# A minibinder for a winged helix-turn-helix regulator

The target is a winged helix-turn-helix transcriptional regulator from Rhizobium fredii.

Target sequence: MEQRAELDATDRRIIKLLIEDASRSNNELAEQVGLSPAPLSRRLARLYSTGVIRQTVVVDPKALGIGFQAFVEVTLERTASKVGQRFIELVSRMPEVVECHTVAGDFDFLLKIAVRDVADYKRLLWSEFEQIAEIKTLRSTILLDSPKIHVGALP

Starting binder: GPLTPREERRAKIRSIISILKDLRGQYLRAARRNAGNDRKHRKYLNMAASLSVEIEKLYRMLQ

Computed backbone of the complex, before any changes:
Amino acid sequence: MEQRAELDATDRRIIKLLIEDASRSNNELAEQVGLSPAPLSRRLARLYSTGVIRQTVVVDPKALGIGFQAFVEVTLERTASKVGQRFIELVSRMPEVVECHTVAGDFDFLLKIAVRDVADYKRLLWSEFEQIAEIKTLRSTILLDSPKIHVGALP
Amino acid sequence: GPLTPREERRAKIRSIISILKDLRGQYLRAARRNAGNDRKHRKYLNMAASLSVEIEKLYRMLQ
Repeated sequence: MEQRAELDATDRRIIKLLIEDASRSNNELAEQVGLSPAPLSRRLARLYSTGVIRQTVVVDPKALGIGFQAFVEVTLERTASKVGQRFIELVSRMPEVVECHTVAGDFDFLLKIAVRDVADYKRLLWSEFEQIAEIKTLRSTILLDSPKIHVGALP
Repeated sequence: GPLTPREERRAKIRSIISILKDLRGQYLRAARRNAGNDRKHRKYLNMAASLSVEIEKLYRMLQ
């Protein structure tokens, strides 16, 4: 990201409008921030190309057949150096692991997992986590509901 | 000495049973907290029952 310029006031207004409603057209954004379409399009292209913003969708887990979600606290064995980096590499390849966080606390990582049901979680434990020798303990906490999952932190 | 392959497999099965039992306890507590909401109460009891089925399958693998 060689060209990440500092965000100006117009950039911040564009980002705020997209966080509130990502379906706004380029014409609507341009109007709201007082730009014509060409300057607006150039700003958006820069925000995407520099990685300031990234486009994705949030899907209802029920529509995908996801009936079980949990946070998983992972403690690793302390006897091997670089164990943490290898763990991150392994879980990064697991589509069932939708978040991985390094945490400051009594364990090493907090994962969020999403699977179809508890039988699928049993499979994940057996086929993936039990194969990771570096794991000392796992502690799972069920997500009963996620009433707020929006990721739009405002500048 | 070190565990045989059979002993290692059995230890892994017991580890998974322990995890699933803890999850079942979490669903049972959630069901109690929602005793006044019939839909959630039944949902959480059904999830606990599904865990009991999976736990029993694992116990049969130890026999």

Every structure and binding effect described here comes from prediction, not from laboratory measurement.

## The binder's first helix

The first variant combines I19F, L20W and K57Q, and the predicted outcome is a large loss of affinity. In the parent, the best design so far, binder I19 rests on target L125 and L20 on target K122, while K57 only grazes K122. (Residues numbered above 63 always belong to the target.) The variant has no reliable pose, perhaps because two neighboring aromatic rings crowd the target's helix.

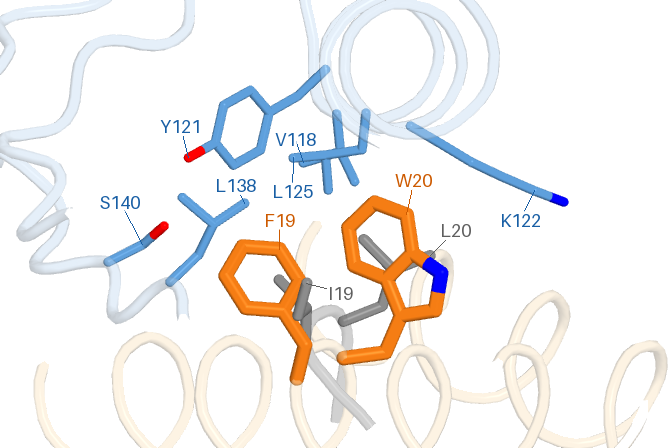
L20W and I19F near target K122 and L125, with old side chains gray, new ones orange and target residues blue. Here and below, any dashes link polar atoms that lie close in one sampled model; the description keeps to bonds found in a majority of the models.

Next come K12E and L23Y, computed to be strongly destabilizing for binding. The parent's K12 lies against target W126, and its L23 nestles among F68, Y121, S140 and I142. The variant cannot be placed with confidence. Tyrosine may be too large for that site, or glutamate may be repelled by nearby target E130.

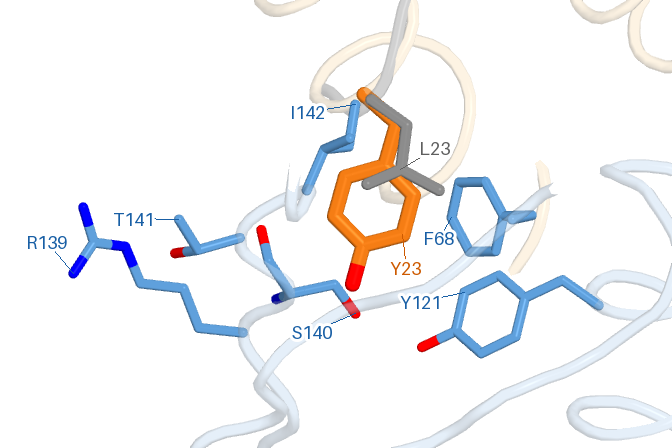
L23Y, laid onto the parent's pose, near target F68, Y121, S140 and I142.

With K12R and S50A, the variant is predicted to bind tighter than the parent. Arginine keeps the contact with target W126 and adds a hydrogen bond to its backbone, while position 50 still just brushes V118. The longer reach of arginine is a plausible explanation, though it is not tested alone. Both mutations carry forward.

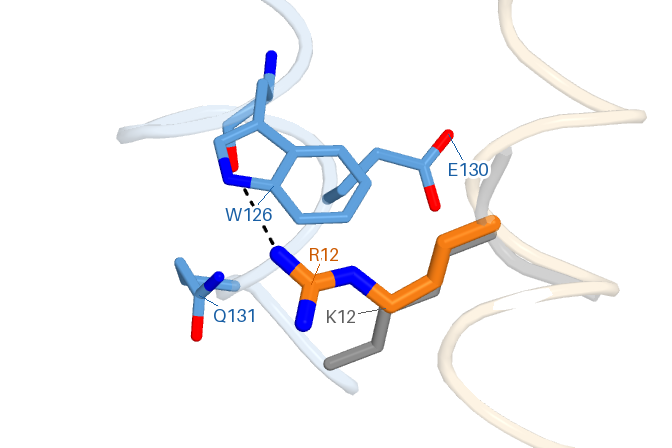
K12R beside target W126, E130 and Q131.

Relative to this new parent, S15K, L20Y and L23S together are expected to bind better. K15 replaces serine's hydrogen bond to target E130 with a salt bridge and packing. Y20 spreads across V118, Y121, K122 and L125, hydrogen bonding to the backbones of V118 and K122. S23 retains only I142, so the larger residue at 20 may compensate for the smaller one at 23. Elsewhere, binder I19 gains L138, and E54 stops packing against K122 but keeps their salt bridge. All three mutations are kept.

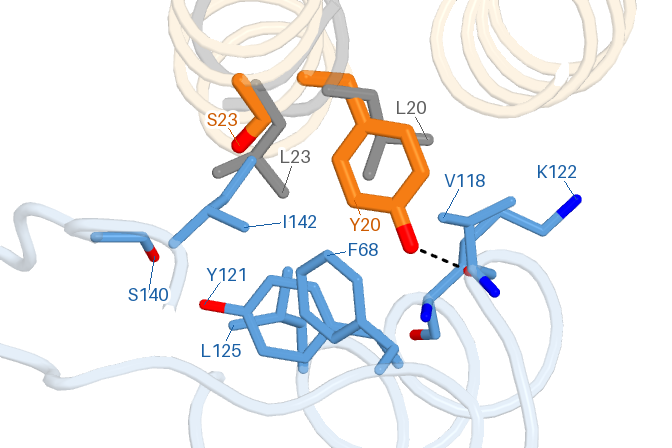
L20Y and L23S among target F68, V118, Y121, K122, L125 and I142.

## Contacts from both helices

For K15D with Y44F, the prediction is a steep drop in affinity, and no dependable pose emerges. Aspartate would put a negative charge beside target E130, where lysine forms a salt bridge. Y44, on the second helix, leans on target L144 and loses only its hydroxyl. Charge repulsion is the likelier culprit, but the two changes are not separated.

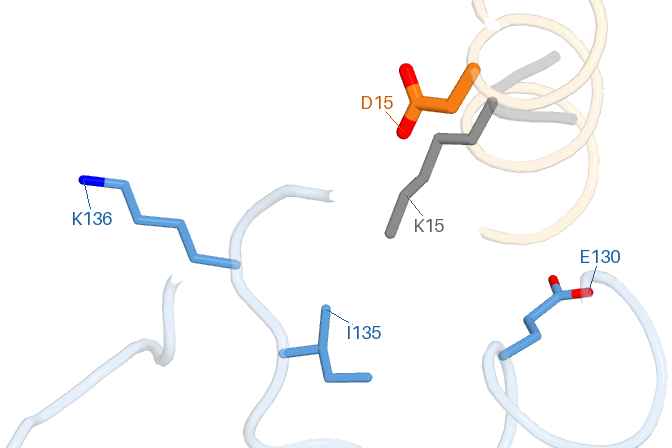
K15D near target E130, I135 and K136.

The modelled verdict on A30I with E54S is that binding is heavily destabilized. The binder adopts a different pose, with position 30 moving from target L144 to W126. E54 touches A119 and pairs with K122 in the parent, whereas S54 makes no lasting contact. Losing that charge pair, or adding bulk at 30, may undermine the original arrangement.

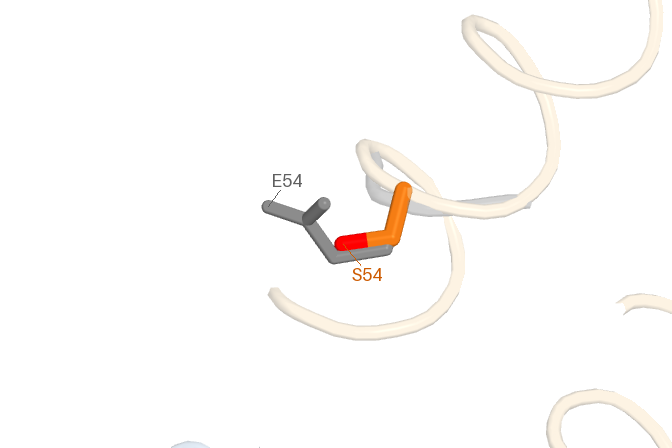
E54S, with the parent laid onto the new pose and no target residue close enough to draw.

Against the parent, the M47L and L51Y variant is predicted to bind more weakly. Methionine's faint contacts with target G67, F68 and V118 disappear, and Y51 meets V118 just as leucine does. Binder E54 picks up V118, but Y27 loses F68. The larger ring finds no new partner and may nudge the helices out of position.

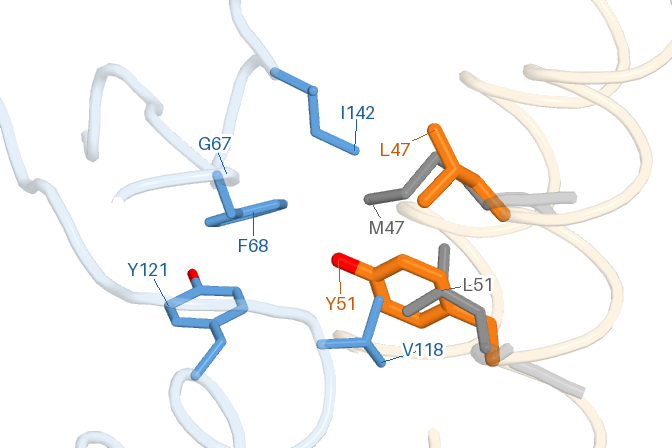
L51Y and M47L near target G67, F68 and V118.

I16V, Y27I and E54T together probably bind far worse, by prediction, and give no trustworthy pose. In the parent, I16 spans target L125, W126 and E130, and Y27 covers F68, I142 and L144. Shortening both would thin two hydrophobic patches, while threonine cannot maintain the salt bridge to K122.

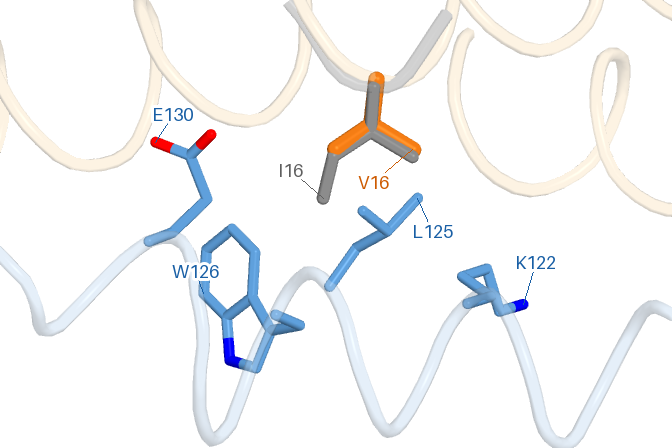
I16V, laid onto the parent's pose, near target L125, W126 and E130.

Pairing I16V with E54K yields a large predicted loss of affinity. The binder docks differently: V16 leaves the target's helix for I142 and L144, and K54 hydrogen bonds to T141 and the backbone of S140. In the original pose, lysine would face the like charge of K122, which may explain the move. New hydrogen bonds alone do not make a better interface.

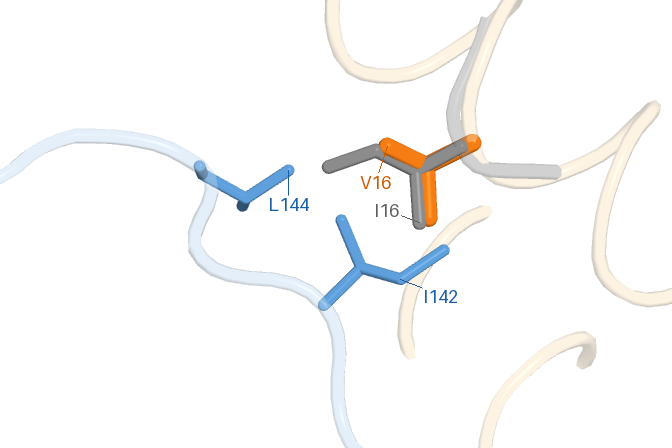
I16V near target I142 and L144, with the parent laid onto the new pose.

## Around target W126 and L144

The combination R9A, Y20P and Y27W is computed to destabilize binding severely, leaving the pose unresolved. Alanine removes the long side chain lying on target W126, and tryptophan enlarges the ring beside F68, I142 and L144. Proline is especially suspect: it discards Y20's contacts and, lacking a backbone NH, tends to disrupt a helix.

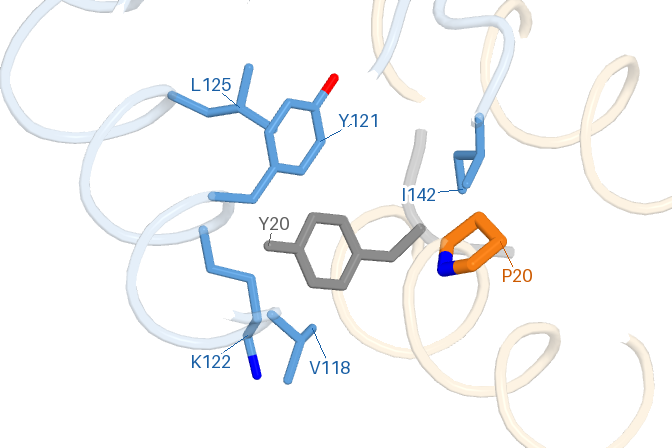
Y20P near target V118, Y121, K122 and L125.

With R9W, I13W and I16M, the variant is expected to bind less tightly than the parent. Both tryptophans touch target W126, as the residues they replace do. M16 keeps L125 and W126 but loses E130. The added aromatic bulk brings no new partners, and flexible methionine may fit less snugly than isoleucine.

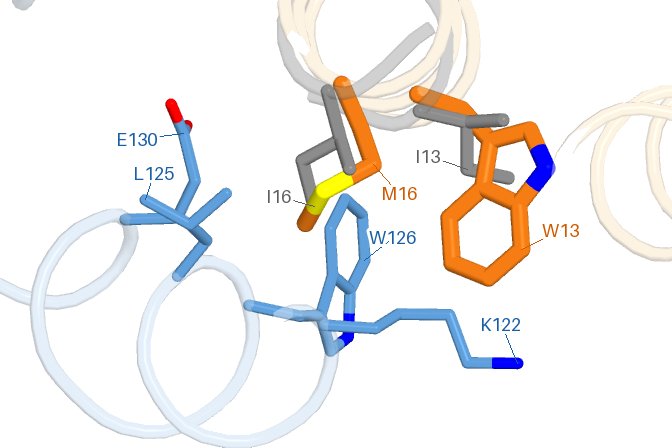
I16M and I13W near target L125, W126 and E130.

Compared with the parent, R12A, A30R and L58I are predicted to bind much worse, with no convincing placement. R12 lies against target W126 and E130 in the parent, a reach alanine lacks. Arginine at 30 brings bulk and charge to hydrophobic L144, and isoleucine at 58 reshapes the contact with K122. Any of these could contribute.

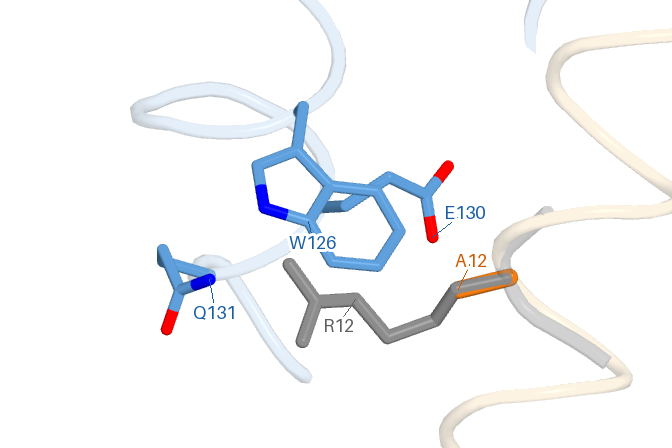
R12A, laid onto the parent's pose, near target W126, E130 and Q131.

For I13L, Q26K and Y44D, the computed result is a major loss of affinity and an uncertain pose. The parent's Q26 hydrogen bonds to the target backbone at S140 and I142. Its amide can both donate and accept such bonds, whereas lysine only donates. Aspartate at 44 also swaps the ring against L144 for a charge, while the change at 13, beside W126, is chemically milder.

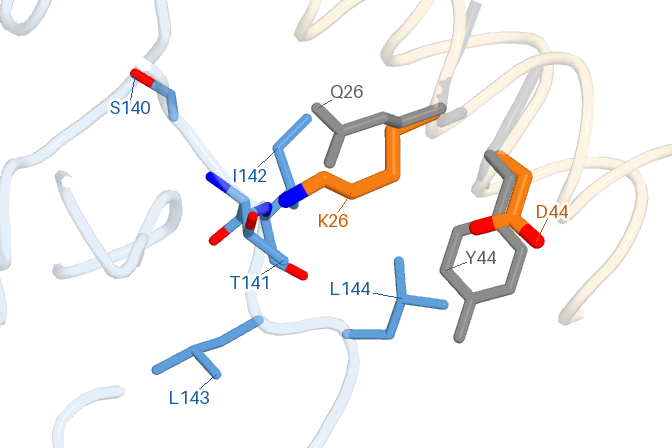
Q26K and Y44D, laid onto the parent's pose, near target S140, I142 and L144.

## Between the target's helix and strand

I19A, Y20S and Q26L are modelled as sharply destabilizing for binding, and the variant finds no credible pose. The first two remove most of the side-chain surface that meets target L138 and the helix from V118 to L125. Leucine at 26 cannot replace glutamine's hydrogen bonds to the strand, so both packing and polar anchoring probably suffer.

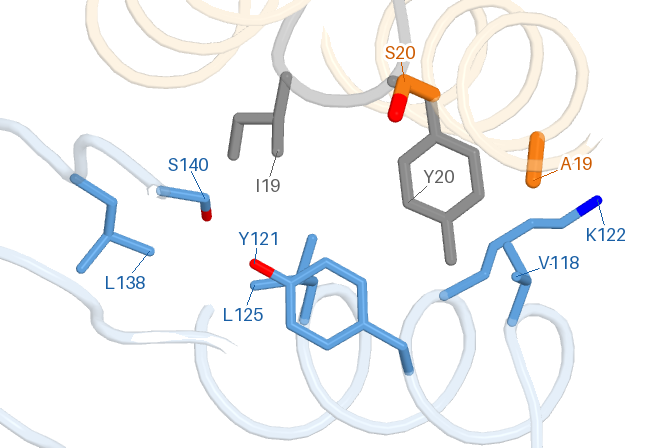
Y20S and I19A near target Y121, K122, L125 and L138.

Set against the parent, Y20D with S23G is predicted to bind far more weakly, with no well-defined pose. Aspartate puts a short, charged group where tyrosine covers target V118, Y121, K122 and L125. Glycine removes the side chain touching I142 and tends to loosen helices. The center of the interface is probably left underfilled.

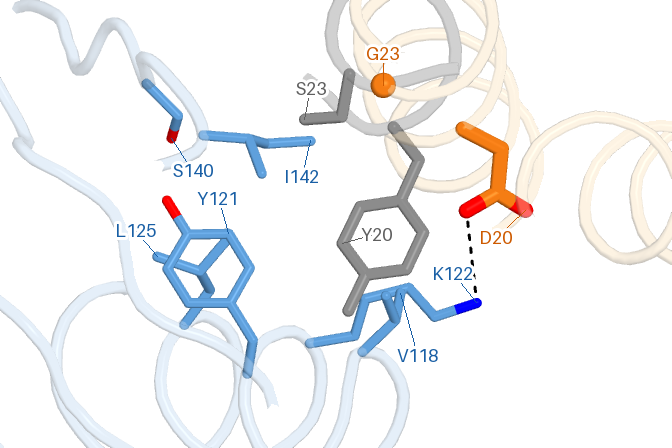
Y20D and S23G near target Y121, K122, L125 and I142.

Relative to the parent, Y20L, S23V and E56G are expected to bind better. L20 gives up tyrosine's hydrogen bonds but stays against target Y121 and K122, while V23 adds F68 and Y121 to the I142 contact. Binder E54 now packs against V118 and K122. Position 56 has no persistent target contact before or after, so contacts do not explain its role. Better hydrophobic filling at 23 may outweigh the lost bonds. All three mutations are retained.

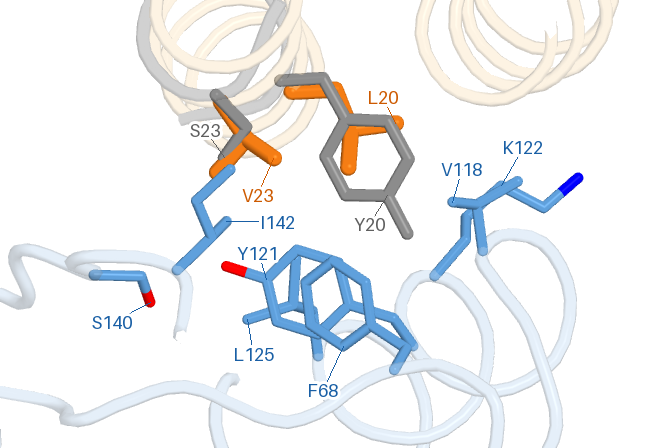
Y20L and S23V among target F68, Y121, K122 and I142.

## What the target wants

That last variant is the best overall, with a confidently modelled interface and much stronger predicted binding than the start. It differs from the start by K12R, S15K, L23V, S50A and E56G, with leucine restored at 20.

Final binder: GPLTPREERRARIRKIISILKDVRGQYLRAARRNAGNDRKHRKYLNMAAALSVEIGKLYRMLQ

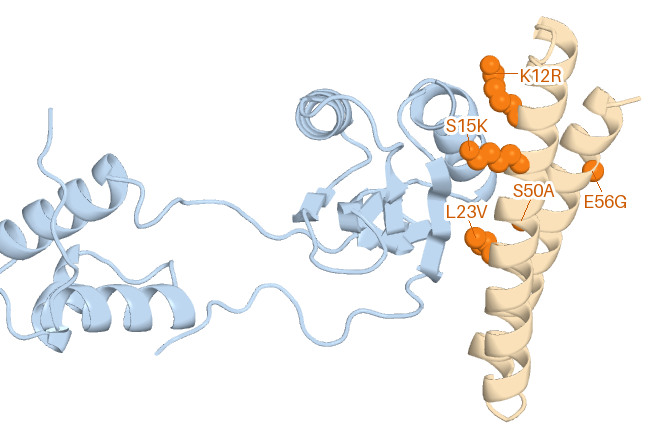
The final complex, with the target pale blue, the binder pale orange and side chains that differ from the start as orange spheres.

Because every variant changes several residues, single-position preferences are inferences. The predictions favor a hydrophobic center, with binder I13, I16 and I19 along target L125 and W126, and Y27, A30 and Y44 around L144. Positions 20 and 23 appear to work as a pair, with leucine and valine preferred over tyrosine and serine, itself ahead of the original two leucines in their respective designs.

Around this center, the predictions favor arginine at 12 against target W126, lysine at 15 opposite E130, glutamate at 54 opposite K122, and glutamine at 26 to bond with the strand backbone. They disfavor reversing those charges, shrinking I16, enlarging A30, placing proline or small polar residues at 20, and adding aromatic bulk at 9, 13, 19, 23 or 51.